Side-chain swaps in a nanobody designed against a Mesorhizobium DUF4189 protein

The target was a DUF4189 domain-containing protein from Mesorhizobium.

Target sequence: MLCGVNNGFAENLSGKVGDKRYPVQFPMGEKDQCAKTYKQYIAVNNHAAYAQTAIAFPVEAFFCAGAVGSTKVEAEKEALKRCRSLFKRYKMTVAKNCQIYASK

Starting nanobody (both chains are numbered sequentially, without an antibody scheme): QVQLQESGGGLVQAGGSLRLSCAASGRTSDIFATGWYRQAPGKERELVATIFYNGGTLYADSVRGRFTIARDNAKNTVYLQMNSLNPEDTAVYYCNADLGTTVRSGSEQYWGQGTQVTVSS

All structures and binding effects reported here were computed, and none was measured.

1. The first mutant carried Tyr53→Arg in CDR2, where the tyrosine lay against target Met28, Asp32 and Gln33 and hydrogen-bonded to Asp32. The swap was expected to leave affinity intact, and it was not kept. Of these partners arginine retained only Gln33, while the backbones of binder Ser29 and Ile31 lost their hydrogen bonds to that residue. The contacts did not explain why these losses were tolerated.

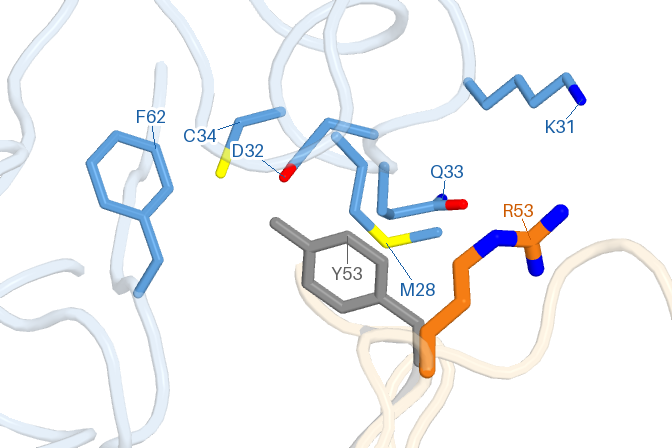
Tyr53→Arg near target Met28, Asp32 and Gln33, with the old side chain in gray, the new one in orange and target residues in blue. Here and below, any dashes link polar atoms that lie close in one sampled model; the text counts only contacts that most of the models share.

2. Gly56→Ala altered a CDR2 residue that only grazed target Glu60. Predicted binding was stronger than for the starting nanobody, and this mutant became the best design so far. Alanine settled against target Glu60 and Ala61, although binder Asn54 slipped off target Met28. The added methyl group probably filled a small gap beside this target loop, and may also have stiffened CDR2.

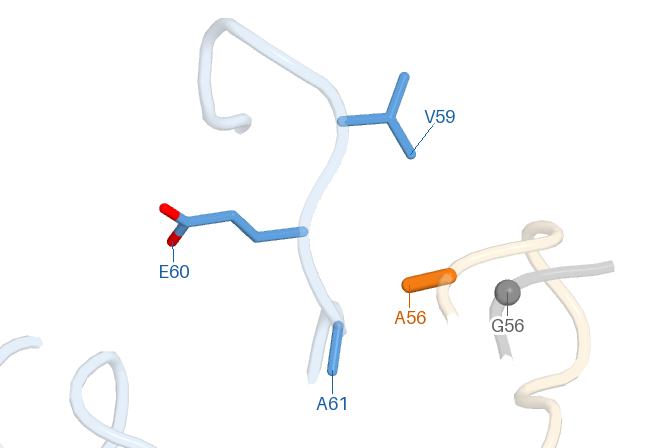
Gly56→Ala beside target Val59, Glu60 and Ala61.

3. Ser29→Gln lengthened a CDR1 residue whose backbone hydrogen-bonded to target Gln33. The computed effect on binding was neutral, and the serine stayed. Glutamine made only a glancing contact with Gln33, without the hydrogen bond, suggesting that little depended on this position.

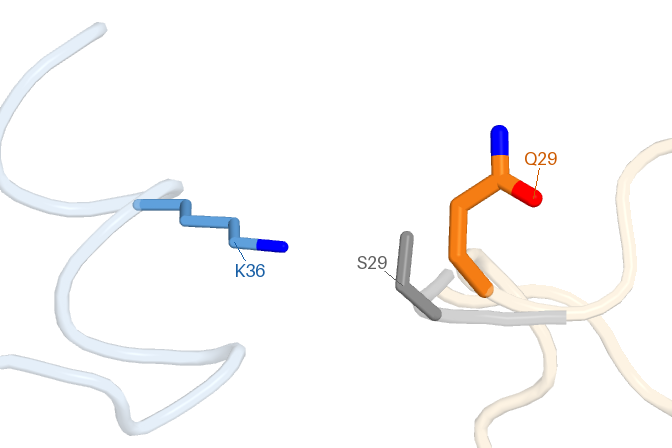
Ser29→Gln near target Lys36.

4. Phe52→Ile removed a CDR2 ring that rested on target Ala61, Phe63 and Tyr90. With this swap, the binder was predicted to hold the target less firmly, so phenylalanine was retained. Isoleucine reached only Tyr90, and new contacts from binder Val103 and Arg104 to target Val44 did not compensate. A short, branched side chain apparently could not span the hydrophobic patch that the flat ring had covered.

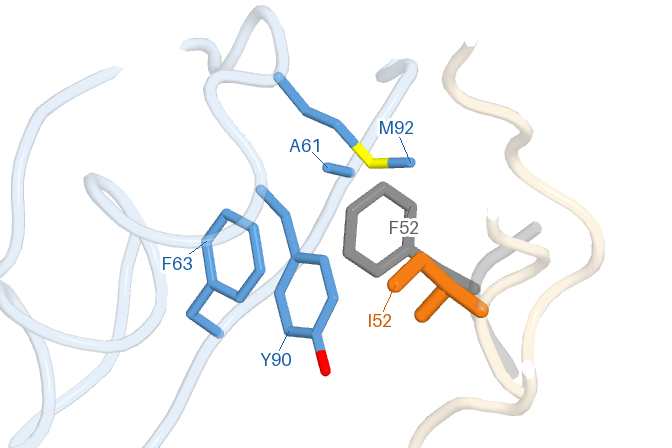
Phe52→Ile among target Ala61, Phe63, Tyr90 and Met92.

5. Arg104→Tyr replaced a CDR3 arginine that hydrogen-bonded to target Asn46. In the model, the binder appeared to bind more tightly, and the swap joined Ala56 in the best design so far. Tyrosine gave up the hydrogen bond and lay on target Val44, while binder Asn54 regained target Met28. Covering a valine with a ring was probably worth more than a polar bond in competition with water.

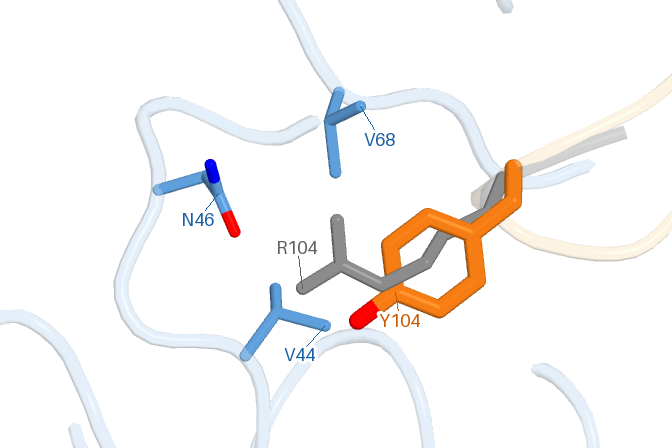
Arg104→Tyr near target Val44, Asn46 and Val68.

6. Phe52→Trp enlarged the ring that sat on target Ala61, Phe63 and Tyr90. This swap was expected to lower affinity and was discarded. Tryptophan kept Ala61 and Tyr90 but exchanged Phe63 for target Met92, and binder Val103 left target Tyr41. Aromatic character alone seemed insufficient, perhaps because the larger ring could not sit in the same place.

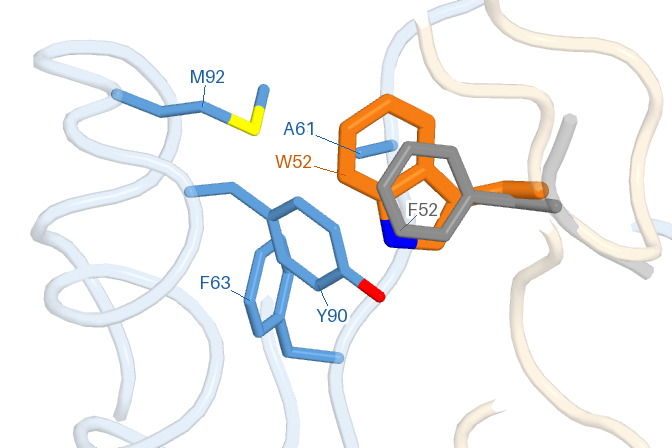
Phe52→Trp among target Ala61, Phe63, Tyr90 and Met92.

7. Phe32→Leu changed a CDR1 residue that leaned on target Phe63. Modelled binding was weaker than for the best design so far, which kept its phenylalanine. Leucine touched target Leu86 instead of Phe63. The loss of ring-to-ring contact was the likely cost, since the side chain remained hydrophobic.

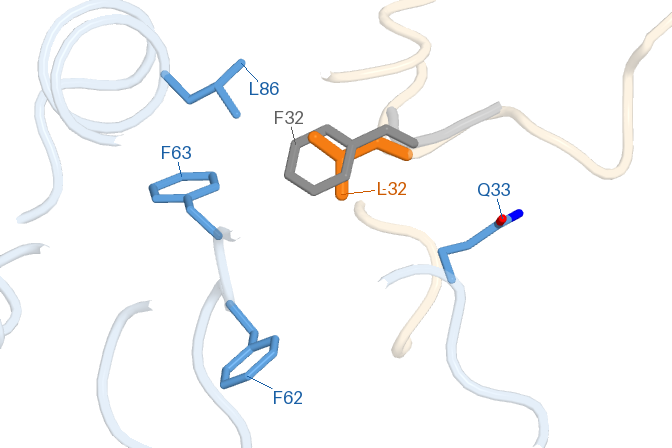
Phe32→Leu near target Phe62, Phe63 and Leu86.

8. Thr102→Gly + Ser105→Gly + Ser107→Asp changed CDR3 where it met a target helix. The Thr102 backbone hydrogen-bonded to target Arg82, Ser105 brushed the same arginine, and Ser107 hydrogen-bonded to target Arg89. The combined effect on predicted binding was detrimental, and the mutant was dropped. Both glycines bonded to Arg82 through their backbones, and Asp107 formed a salt bridge with Arg89. These contacts looked favorable, so the cost may have lain in a more flexible loop, though no single swap could be blamed.

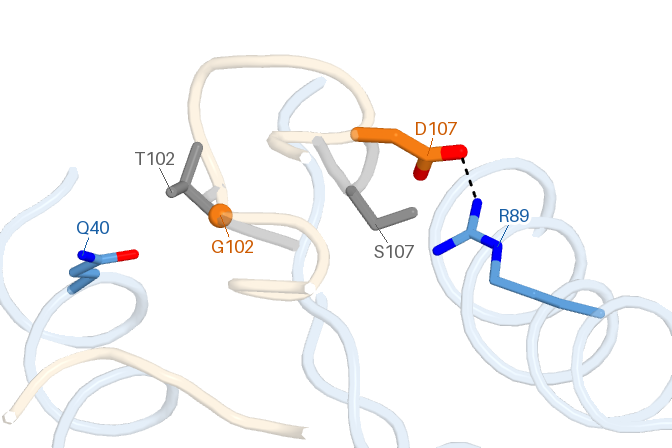
Thr102→Gly + Ser107→Asp with target Gln40 and Arg89.

9. The next mutant combined Ser29→Gln + Ser105→Gly + Ser107→Asp. The Ser29 backbone bonded to target Gln33, Ser105 skimmed target Arg82, and Ser107 bonded to target Arg89. With these swaps, the binder was predicted to hold the target more firmly, and all three entered the best design so far. Gln29 kept the backbone bond, Gly105 remained marginal, and Asp107 formed a salt bridge with Arg89. Binder Asn54 also reached target Pro27, while some CDR3 packing was lost. The charge pair was a plausible source of the gain but was not tested alone. Since Ser29→Gln had been neutral by itself, the contrast with mutant 8 suggested that removing Thr102 had been costly.

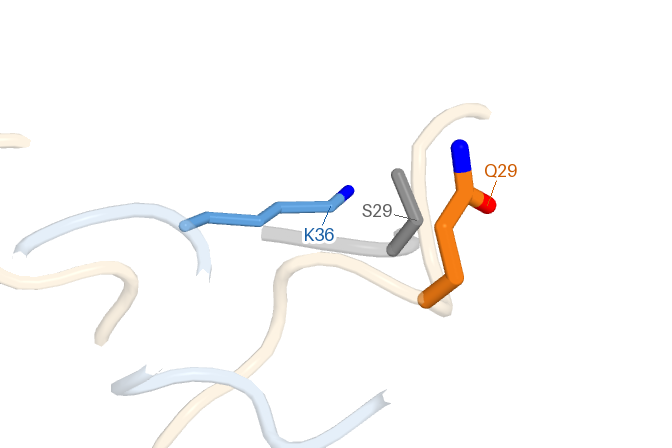
Ser29→Gln, one of this mutant's swaps, near target Lys36.

10. Thr102→Glu put a negative charge on the CDR3 residue whose backbone bonded to target Arg82. The modelled binder appeared to bind far less tightly, and threonine was retained. The bond to Arg82 survived, but neighboring binder Val103 lost both its packing and its backbone-to-backbone hydrogen bond with target Val68. The small, branched threonine probably helped shape the loop so that Val103 could pair with this target strand.

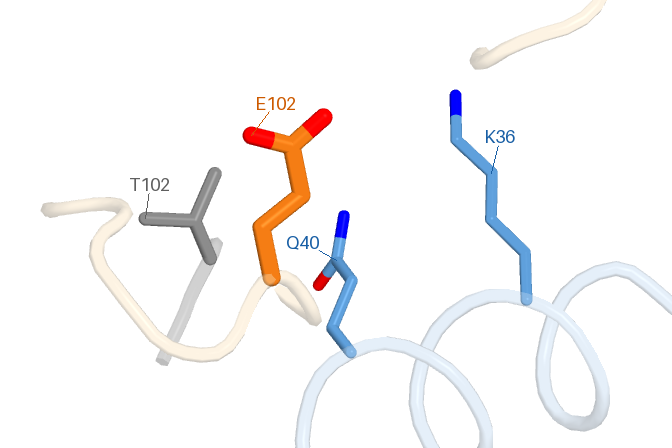
Thr102→Glu near target Lys36 and Gln40.

11. Tyr53→Phe + Thr102→Gly + Asp107→Gly altered, respectively, the residues hydrogen-bonded to target Asp32, backbone-bonded to target Arg82 and salt-bridged to target Arg89. The combination was expected to lower affinity sharply and was not kept. Phe53 preserved the ring's packing but had no hydroxyl for Asp32, Gly102 kept the backbone bond, and Gly107 made no lasting contact. Binder Thr101 gained contacts with target Thr37, Cys64 and Gly66, suggesting that CDR3 had shifted. Both lost polar interactions and a looser loop could have contributed, and their shares could not be separated.

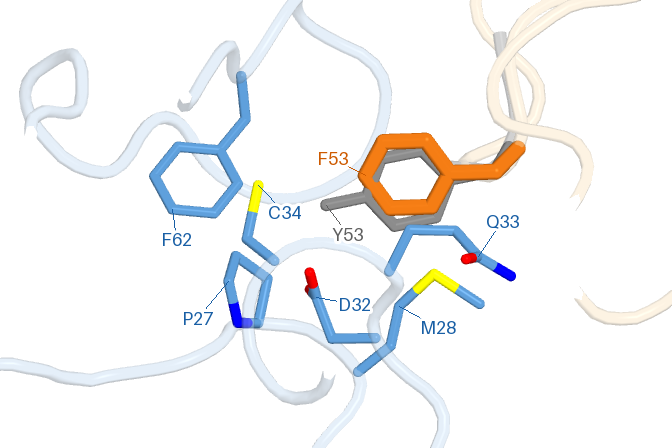
Tyr53→Phe, one of this mutant's swaps, near target Met28, Asp32 and Gln33.

12. Gln29→Asn + Asn54→Leu + Gly105→Glu involved all three CDRs. The Gln29 backbone bonded to target Gln33, Asn54 lay on target Pro27 and Met28 and bonded to the backbone of target Glu60, and Gly105 grazed target Arg82. Predicted binding was much weaker than for the best design so far, which stood unchanged. Asn29 lost its bond and only brushed target Lys36, Leu54 kept the packing but could not bond to Glu60, and Glu105 formed no salt bridge with Arg82. The lost hydrogen bonds, or backbone strain from replacing glycine, might have been responsible, but no swap was isolated.

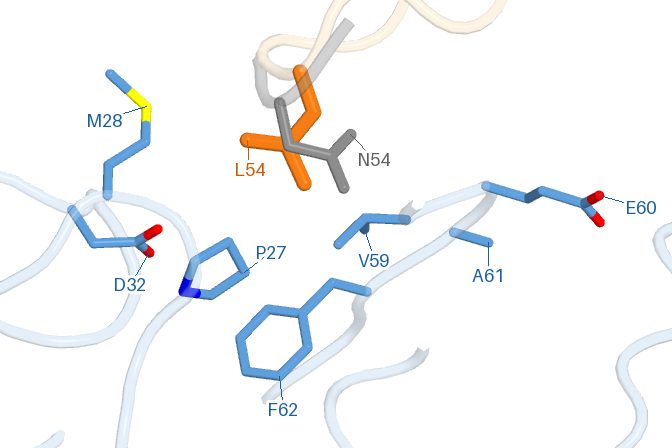
Asn54→Leu, one of this mutant's swaps, near target Pro27, Met28 and Glu60.

13. Phe52→Leu placed an aliphatic side chain where the ring touched target Ala61, Phe63 and Tyr90. The computed effect on binding was strongly detrimental, and the swap was rejected. Leucine held Ala61 and Phe63 but lost Tyr90, which binder Ala33 now touched. Like isoleucine, it covered only part of the patch, suggesting that both target rings needed to be engaged at once.

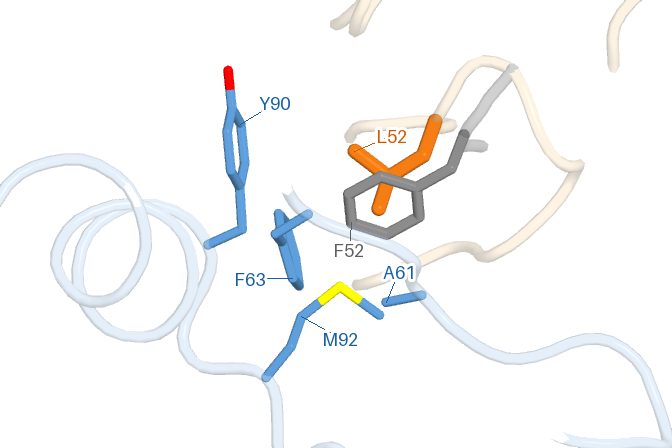
Phe52→Leu among target Ala61, Phe63, Tyr90 and Met92.

14. Thr101→Leu enlarged a CDR3 residue that scarcely reached target Arg82. With this swap, the binder was predicted to hold the target about as firmly, and threonine stayed. Leucine lay against Arg82 and binder Tyr53 gained target Pro27, but binder Val103 left target Ala67. The gains and the loss may have cancelled.

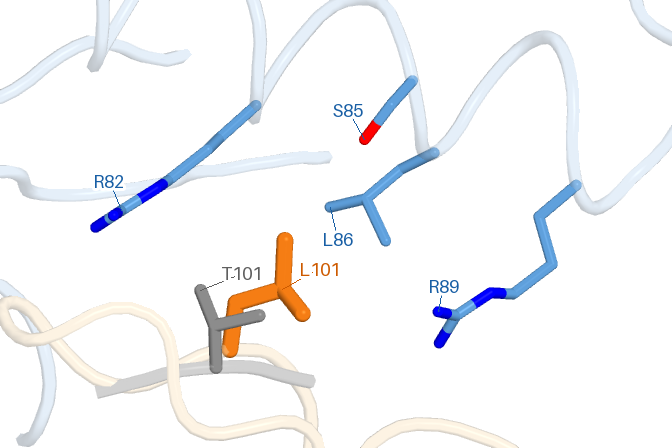
Thr101→Leu beside target Arg82, Ser85, Leu86 and Arg89.

15. Thr102→His introduced a ring at the residue backbone-bonded to target Arg82. The binder appeared to bind less tightly in the prediction, and the swap was not adopted. Histidine lost that bond and only skimmed target Thr37 and Gln40. Binder Val103 lost its backbone bonds to target Gln40 and Arg82, along with its packing on target Val68. As with glutamate, a larger residue at 102 seemed to unseat its neighbor.

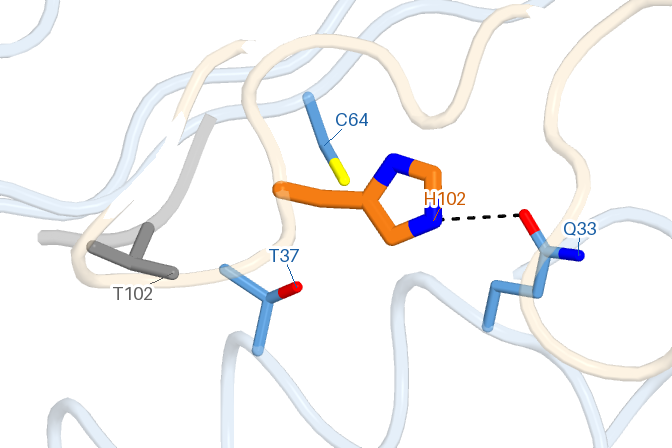
Thr102→His near target Gln33, Thr37 and Cys64, with the old binder laid onto the new pose.

16. Tyr104→Thr shortened a CDR3 side chain that now covered target Val44 and Val68. The swap was expected to lower affinity, so tyrosine remained. Threonine hardly reached either valine, and binder Val103 moved from Val68 toward target Tyr41 and Val44, losing its backbone bond to target Gln40. Together with the earlier comparison against arginine, this suggested that the site favored a broad, largely nonpolar ring.

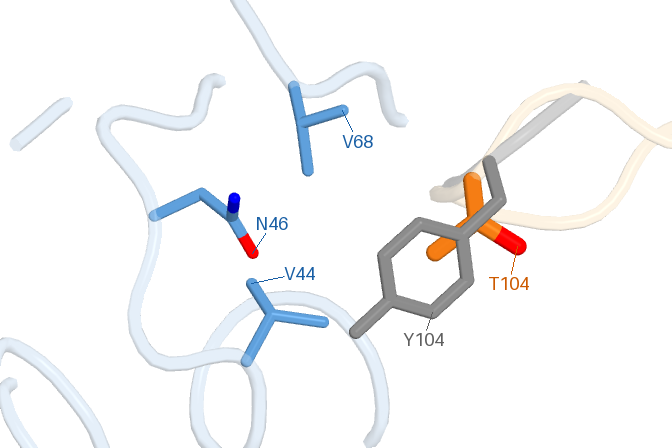
Tyr104→Thr near target Val44, Asn46 and Val68.

17. Phe52→Tyr added a hydroxyl to the ring lying on target Ala61, Phe63 and Tyr90. Modelled binding was far weaker than for the best design so far, and the mutant was set aside. Tyrosine kept Ala61 and Phe63 but lost Tyr90, against which binder Ala33 and Asp98 now packed. The hydroxyl may have lacked room or a polar partner. Of the residues tried at 52, only phenylalanine touched both target rings.

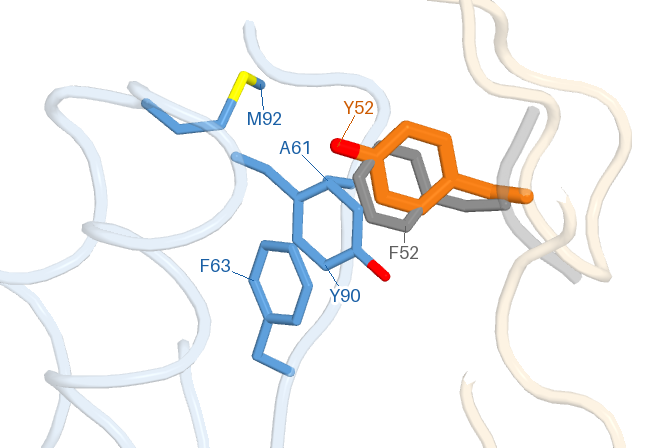
Phe52→Tyr among target Ala61, Phe63, Tyr90 and Met92.

18. Gln109→Met changed a CDR3 residue in slight contact with target Arg89. The predicted effect on binding was neutral, and glutamine was kept. Methionine touched Arg89 just as lightly, so the position probably lay too far out for its polarity to matter.

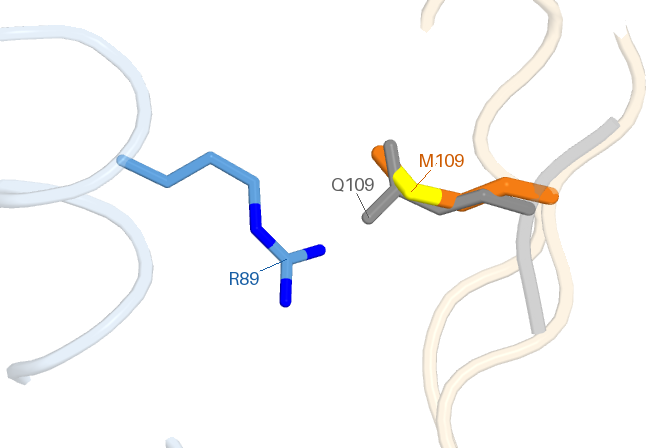
Gln109→Met near target Arg89.

19. Tyr53→Arg was tried again, now in a binder carrying the accepted swaps. Tyrosine still lay on target Met28, Asp32 and Gln33 and hydrogen-bonded to Asp32. With arginine, the binder was predicted to hold the target less firmly, and the swap was discarded. Arginine kept Met28 and bonded to the backbone of target Lys31, but formed no salt bridge with Asp32. Binder residues 29 and 31 again lost their backbone bonds to Gln33, and binder Asn54 left target Pro27. Because the same swap had been neutral in the starting nanobody, its cost apparently depended on the surrounding interface.

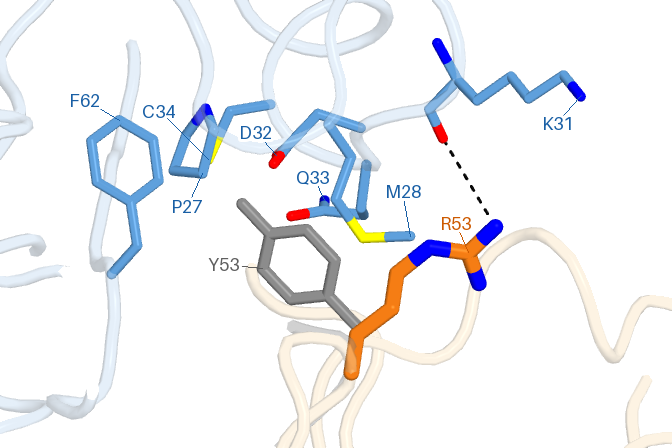
Tyr53→Arg near target Met28, Lys31, Asp32 and Gln33.

The best design overall was mutant 9, which carried Ser29→Gln + Gly56→Ala + Arg104→Tyr + Ser105→Gly + Ser107→Asp. It was predicted to bind far more strongly than the starting nanobody, and its interface was modelled with confidence.

Final sequence: QVQLQESGGGLVQAGGSLRLSCAASGRTQDIFATGWYRQAPGKERELVATIFYNGATLYADSVRGRFTIARDNAKNTVYLQMNSLNPEDTAVYYCNADLGTTVYGGDEQYWGQGTQVTVSS

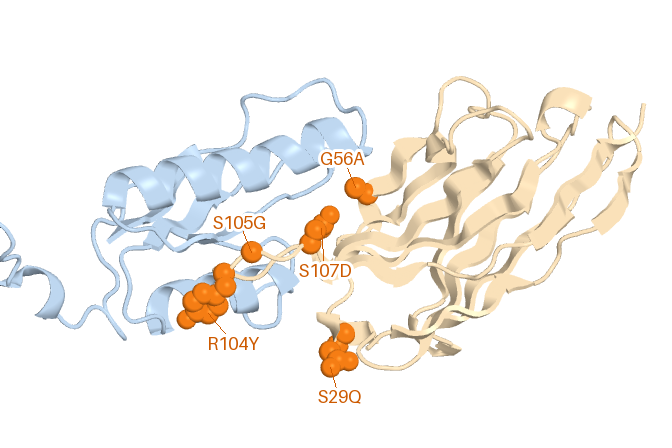
The final complex, with the target in pale blue, the binder in pale orange and side chains differing from the start as orange spheres.

Taken together, the predictions favored a closely fitted aromatic core over target Ala61, Phe63, Leu86 and Tyr90. Binder position 52 needed phenylalanine, and position 32 preferred it to leucine, while binder Leu47, Thr50 and Leu58 also covered Tyr90. Alanine at binder 56 fitted against target Glu60 and Ala61, and tyrosine at binder 104 suited target Val44 and Val68. Threonine at binder 102 appeared to keep Val103 seated on the target strand at Val68.

Around this core, the favored design met target Arg89 with binder Asp98 and Asp107, target Lys36 with binder Asp30, and target Asp32 and the Glu60 backbone with binder Tyr53 and Asn54, although most of these pairings were not tested singly. Binder positions 29, 101 and 109 tolerated the single swaps tried. The predictions argued against smaller, larger or hydroxylated replacements for binder Phe52, glutamate or histidine at 102 (and probably glycine), and arginine or threonine at 104. They also gave no reward for placing a charge near an opposite one without forming a salt bridge, as with arginine at binder 53.